Editing a minibinder against SecB

The target is the preprotein translocase subunit SecB from Nitrosomonas nitrosa.

Target sequence: MLPSLIQLIKICFVGIKVWPHDPDRPTVQDATSFDFNGVEIQEGSETHILNNDEDQSFYRVILRVSIANRVGKIAPYDVDVCVYGDFHINKNVPIEEREDLITVNGCSMLYGAIREQVMTLSARSIHGMLILPTVHFRDKIKKREEPPSRKQPKTRKPKASG

Starting binder: MNEEILKELEKLIEEYADGYFEFKKDGNRISWNFRVKEGKEPSFYPWRIFDLLKGMSKEEKEEIMKKVEEFVKEREKKQ

Co-folded model of the target and the binder:
């Protein structure tokens, strides 16, 4: 087992909500075998550069996952969990690749933490233990017209009109 | 009502996101992703937009997503 180029150095749950959707009645399905097809799941992520100097090696990823049970198939629990992680990325990673790698890998790590929290909080709850589905975050890589140059890292700067 | 939410999304994209904002729907999975402008402090302001989307129908969300895509395209042309 070899260390990753990305290390989680801090994790903080901003808020955790796991609440039985209908506590007066059990659902038809056991939560541990619940099929998420048709359930509306909202997720959002944000990547922030913590180190503004030329080093750009520290990042924060914020991930929120919500099942509000307002539309679509109803899940046994309302879920709303927001977590952030602070990450260090190895300086050997080209600067232009860092945000994408942090976003994809950071969301994956944080989602695993969210899954564990939801399992723990629901394990002794009225509808049984809920296990959120396994997901991939590879679709969070930025779209670009051309690949970044391999010869020099691109400097990232905000624009007023974006 | 949809117009109010659209204005909040446009404000988020203009003021906070670093020229990149993605908002997409894949079946019943709704996701968004963006990169924060350099110099902005971490905050939970973008997550209010997340809450505004919770109560909408599938059709309303699709309509808003189309309008956001048009707004993003218009910003890219002005660059």
């Amino acid at each position: 087992m070899l260390p990753s180029l990305i290390q989680l150095i801090k994790i903080c749950f901003v808020g955790i909500k796991v609440w039985p959707h209908d506590p007066d009645r059990p659902t038809v399905q056991d939560a541990t075998s619940f099929d998420f097809n048709g359930v509306e799941i909202q997720e959002g992520s944000e990547t922030h550069i913590l180190n503004n100097d030329e080093d750009q090696s520290f990042y924060r990823v914020i991930l929120r996952v919500s099942i509000a049970n307002r539309v679509g198939k109803i899940a046994p629990y309302d879920v709303d969990v927001c977590v952030y992680g602070d990450f260090h990325i190895n300086k050997n990673v080209p600067i232009e690749e860092r945000e994408d790698l942090i976003t994809v890998n950071g969301c994956s790590m944080l989602y695993g933490a969210i899954r564990e929290q939801v399992m723990t909080l629901s394990a002794r709850s009225i509808h049984g233990m809920l296990i959120l589905p396994t997901v991939h975050f590879r679709d969070k890589i930025k779209k670009r017209e051309e690949p970044p140059s391999r010869k020099q890292p691109k400097t990232r700067k905000p624009k007023a009109s974006g | 009502m949809n117009e109010e939410i659209l204005k909040e999304l446009e404000k988020l994209i203009e003021e906070y996101a670093d020229g990149y904002f993605e908002f997409k729907k894949d079946g019943n999975r709704i996701s968004w992703n963006f990169r924060v402008k350099e110099g902005k402090e971490p905050s939970f302001y973008p997550w209010r937009i997340f809450d505004l989307l919770k109560g909408m129908s599938k059709e309303e969300k699709e309509e808003i997503m189309k309008k956001v895509e048009e707004f993003v395209k218009e910003r890219e042309k002005k660059q």

All structures and outcomes here are computer predictions, not measurements.

What happens when the binder takes I to L at position 30, F to V at position 34 and S to G at position 43? I30 and F34 pair their backbones with a target strand, packing against its E40 and Q42, and its E46, respectively; loop residue S43 grazes target E46 and I62. Predicted binding is stronger, and this design becomes the incumbent, the best so far. L30 and V34 keep the old contacts, while the binder's G43 and F44 gain backbone hydrogen bonds to target E46. Glycine may let the loop settle closer, though no edit is isolated.

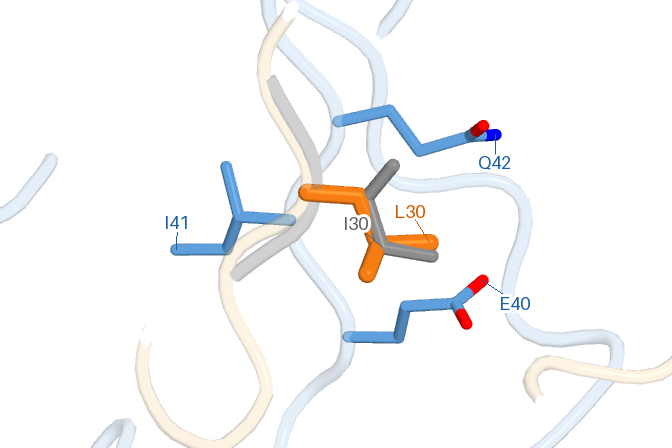
I to L at position 30 near target E40, I41 and Q42, with the old side chain gray, the new one orange and target residues blue. The close-ups each come from a single predicted structure, whose polar contacts are dashed; the text follows the consensus of the predictions, so the two can differ.

What about L to E at position 30 with R to Y at position 35? On the binder's pairing strand, L30 rests against target E40 and Q42, and R35 forms salt bridges with target E99 and D100. The pair scores far below the incumbent, with no reliable placement on the target. Adding an acid beside target E40 or removing the salt bridges could each be responsible.

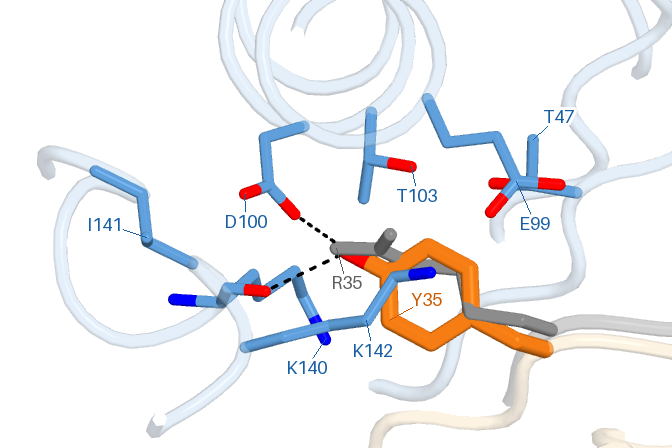
R to Y at position 35, with target E99, D100 and K140.

How does S to N at position 31 fare alone? This binder strand residue hydrogen-bonds to target E43. The design is much less likely to bind, by the model, and yields no trustworthy complex. Asparagine is larger and less suited to strands, so it may disturb the pairing.

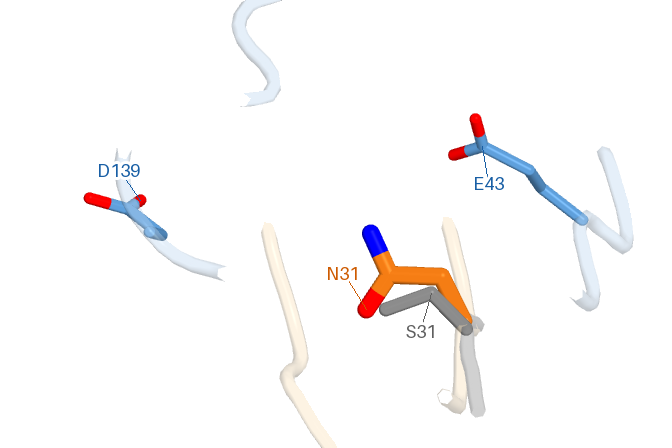
S to N at position 31, with target E43 and D139.

What follows from F to M at position 50 and K to F at position 58? In the binder's second helix, F50 lies against target Q42, E43, R64 and S66; in its third, K58 only brushes target E40. The design comes out ahead in the prediction, and both edits stay. M50 keeps those contacts except E43, and F58 packs against E40. Flexible methionine may fit better, or the new ring may add useful surface.

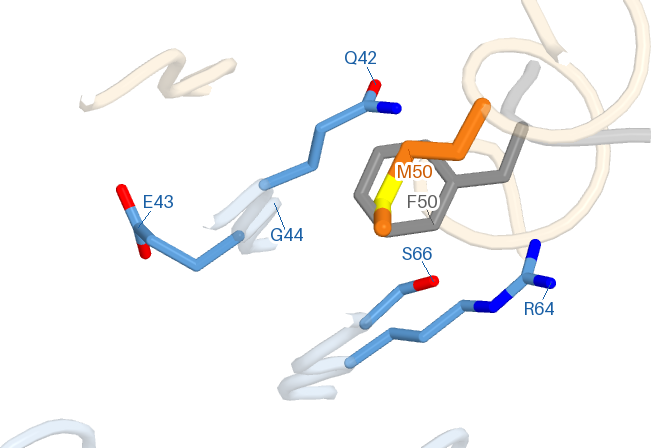
F to M at position 50, with target Q42, E43, R64 and S66.

Suppose the binder takes V to I at position 36 and M to F at position 50? V36, just past the pairing strand, touches target E46 and H48 and bonds to the T47 backbone; M50 touches target Q42, R64 and S66. Predicted binding is much weaker. I36 loses the backbone bond, while F50 also reaches target E43 and G44. The ring may shift the pairing, but either edit could be at fault.

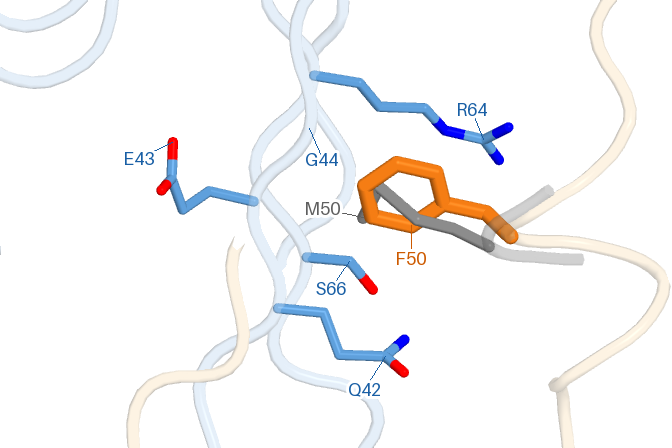
M to F at position 50, with target Q42, E43, G44, R64 and S66.

How do E to Y at position 22, S to N at position 31 and R to I at position 35 act together? On the binder's strands, E22 bridges to target K143, S31 bonds to target E43, and R35 bridges to target E99 and D100. The design falls far behind in the prediction, and no dependable pose emerges. N31 does this alone, so the other edits cannot be judged.

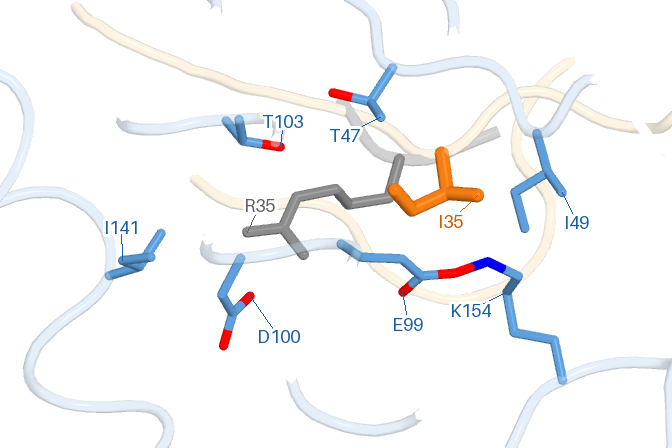
R to I at position 35, with target E99, D100 and T103.

What of V to I at position 36 with Y to L at position 45? Binder V36 touches target E46, T47 and H48, while Y45, in the second helix, packs on target E46 and bonds to it through its backbone. This design is predicted to bind more tightly and becomes the incumbent. I36 keeps all of valine's contacts, and L45 keeps only the backbone bond. Isoleucine is evidently tolerated here, casting suspicion on F50 in its earlier pairing.

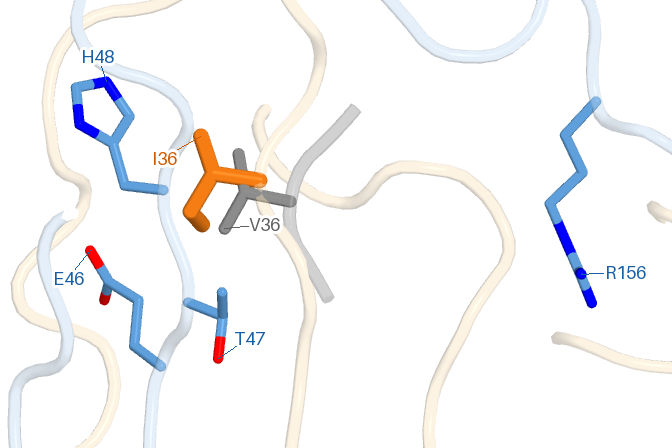
V to I at position 36, with target E46, T47 and H48.

Does anything change with R to K at position 35 and Q to L at position 79? Binder R35 touches target E99 and bridges to D100; the binder's terminal Q79 has no lasting target contact. The prediction is about level, and the incumbent stays. K35 keeps both contacts and L79 makes none, suggesting that either positive side chain suits this acidic patch.

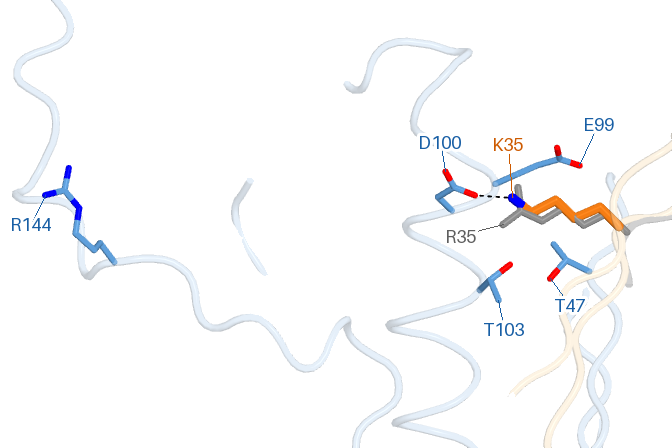
R to K at position 35, with target E99 and D100.

What does W to F at position 32 do? Binder W32 pairs with the backbone of target E43 and S45 and lies over G44. The edit scores above the incumbent and is carried forward. F32 keeps these contacts and adds a backbone hydrogen bond to target K140, while binder R35 gains bonds to target E99 and K140. The smaller ring probably lets the strand seat better.

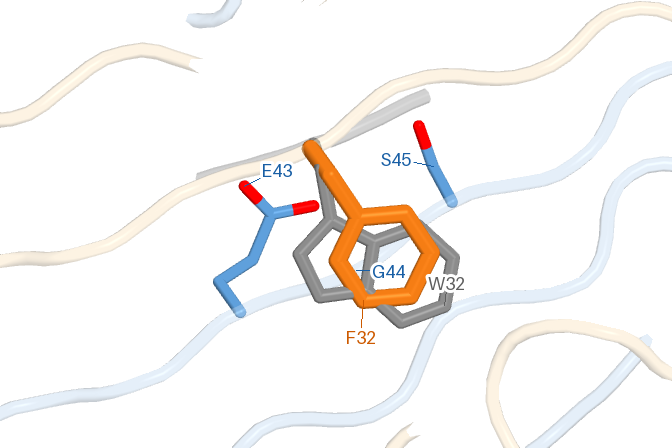
W to F at position 32, with target E43, G44 and S45.

What about K to N at position 25, R to F at position 29 and L to F at position 45? Binder K25 has no stable target contact, strand residue R29 touches target I41, and L45 makes its backbone bond to target E46. The design is predicted to bind far more weakly. N25 stays clear, F29 adds target V135, and F45 keeps its bond, but neighboring F44 loses target Y84. A ring at 45 may displace that neighbor, though this is not isolated.

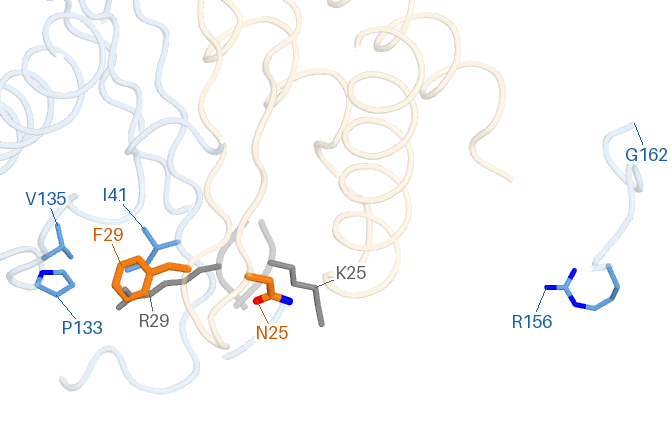
R to F at position 29 and K to N at position 25, with target I41, P133 and V135.

How does the binder respond to E to Q at position 22 and D to N at position 51? E22, in its first strand, forms a salt bridge with target K143, and D51, in its second helix, forms one with target R64. Binding is more likely, by the model, and both edits are kept. Q22 makes no regular contact, N51 hydrogen-bonds to R64, and binder P46 gains a backbone bond to R64. Shedding negative charge may suit this acid-rich face of the target.

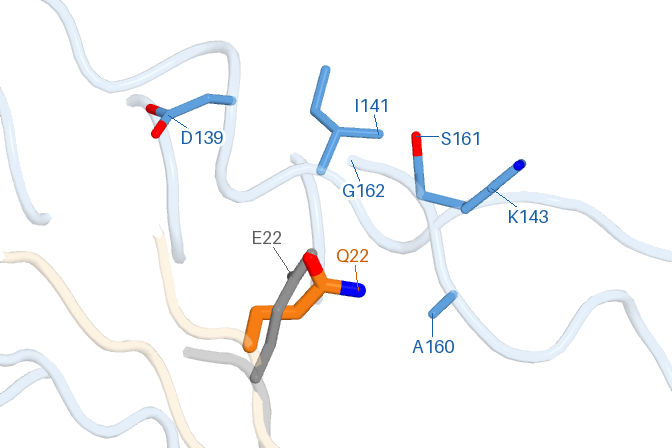
E to Q at position 22, with target D139, I141 and K143.

What happens with L to H at position 45 alone? Binder L45 meets target E46 through its backbone. Predicted binding is much weaker. H45 adds a hydrogen bond to E46, but binder K24 loses its bridge to target D139 and binder R29 leaves target I41. Leucine may support the binder's own packing in a way a ring cannot.

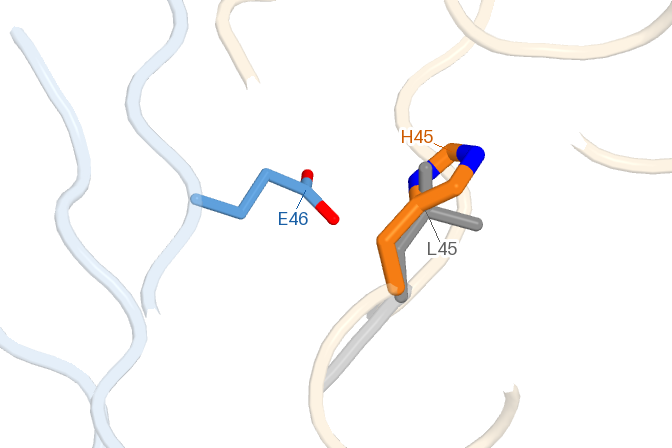
L to H at position 45, with target E46.

And R to I at position 29? Binder R29 rests against target I41. The two designs score about the same, so the incumbent stands. I29 also touches I41, suggesting that this contact needs no charge.

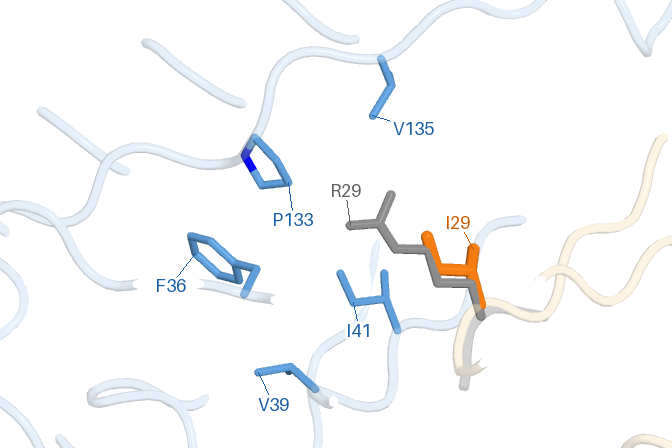
R to I at position 29, with target V39, I41 and V135.

What comes of P to N at position 42 with L to Y at position 45? Binder loop residue P42 packs against target H48 and R60, and L45 bonds to target E46. The pair scores far below the incumbent. N42 loses R60, and Y45 packs on E46 as binder V34 loses that packing. The loop may loosen without proline, and the result again fits a preference against rings at 45.

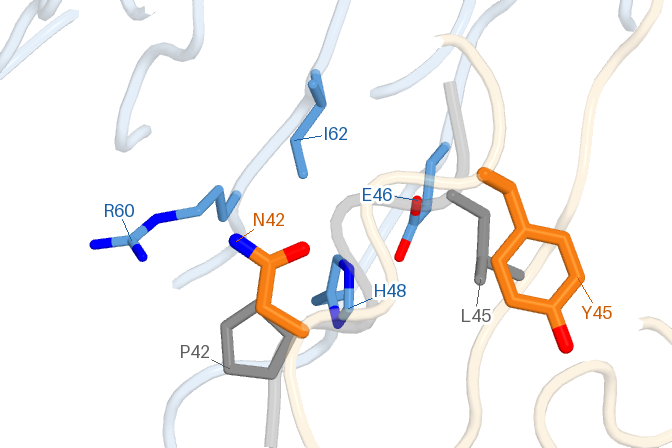
P to N at position 42 and L to Y at position 45, with target E46, H48 and R60.

How do V to M at position 34 and G to A at position 55 fare? Binder V34 pairs with target S45 and T47 and touches E46; loop residue G55 skims target R70. The design comes out behind in the prediction. M34 keeps the pairing but loses E46, and A55 still only skims R70. Branched valine may suit the strand better, or the loop may need glycine.

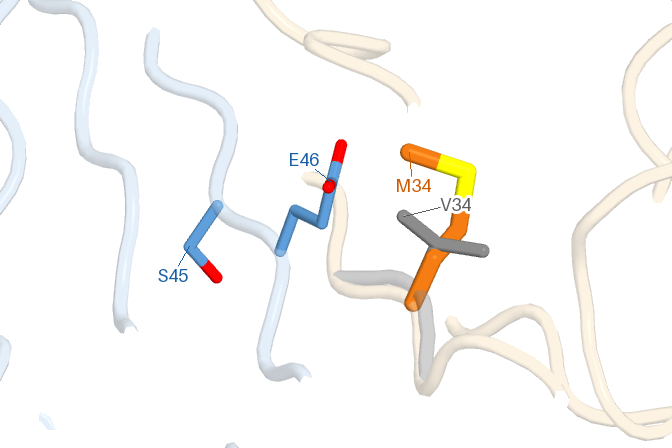
V to M at position 34, with target S45 and E46.

What about F to H at position 58 and E to S at position 76? In the binder's third helix, F58 lies against target E40 and V71, while E76 makes no lasting target contact. Predicted binding is essentially unchanged, and neither edit is kept. H58 retains V71 and hydrogen-bonds to E40, perhaps offsetting the lost packing; S76 stays clear.

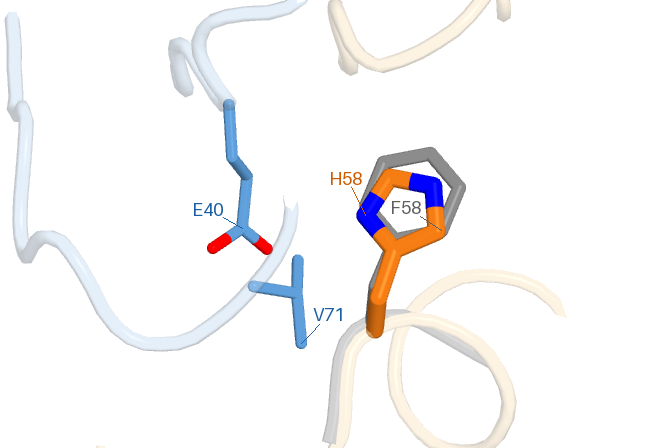
F to H at position 58, with target E40 and V71.

What follows from F to S at position 44 and M to E at position 50? Binder loop residue F44 covers target V14, I62 and Y84, and M50 touches target Q42 and R64. The design is predicted to bind much more weakly. S44 keeps only a backbone bond to target E46, while E50 keeps methionine's contacts and hydrogen-bonds to Q42. Uncovering the hydrophobic patch is a likely cost, though the added acid may contribute.

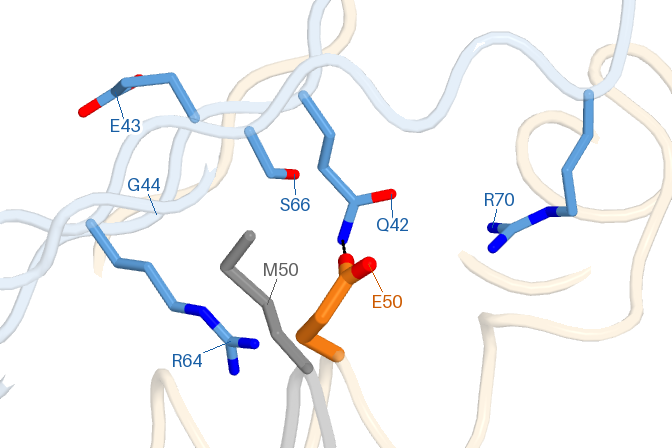
M to E at position 50, with target Q42, R64 and S66.

The best design overall is the incumbent formed by E to Q at position 22 and D to N at position 51. It also carries L30, F32, V34, I36, G43, L45, M50 and F58, and it scores far above the start, with a confidently predicted interface.

Final binder: MNEEILKELEKLIEEYADGYFQFKKDGNRLSFNVRIKEGKEPGFLPWRIMNLLKGMSFEEKEEIMKKVEEFVKEREKKQ

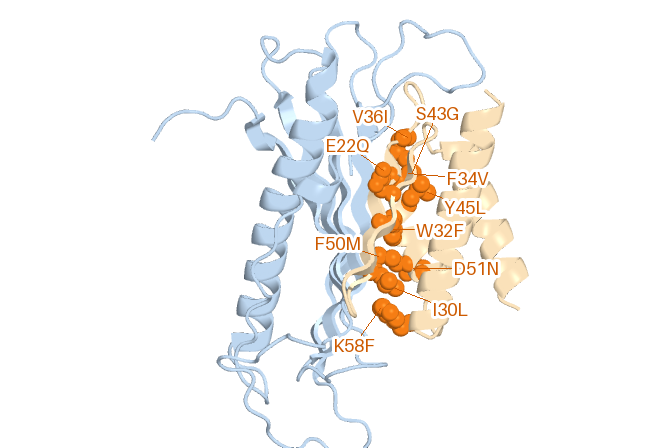
The final complex, with the target pale blue, the binder pale orange and side chains that differ from the start as orange spheres.

The predictions favor a binder whose residues 28 to 36 pair backbones with the target strand from I41 to T47. Along that stretch they favor small serine at 31, phenylalanine over tryptophan at 32, and arginine or lysine at 35 facing target E99 and D100. Leucine at 30, valine at 34 and isoleucine at 36 fit, though none is tested alone.

Beyond the strand, the favored binder has proline at 42, glycine at 43, phenylalanine at 44 over target V14, I62 and Y84, and leucine at 45. Methionine at 50 and asparagine at 51 meet target R64, while 58 accepts phenylalanine or histidine. The predictions argue most directly against asparagine at 31 and histidine at 45. With less certainty, they disfavor other rings at 45, acids at 30 or 50, phenylalanine at 50, and losing the charge at 35 or the ring at 44.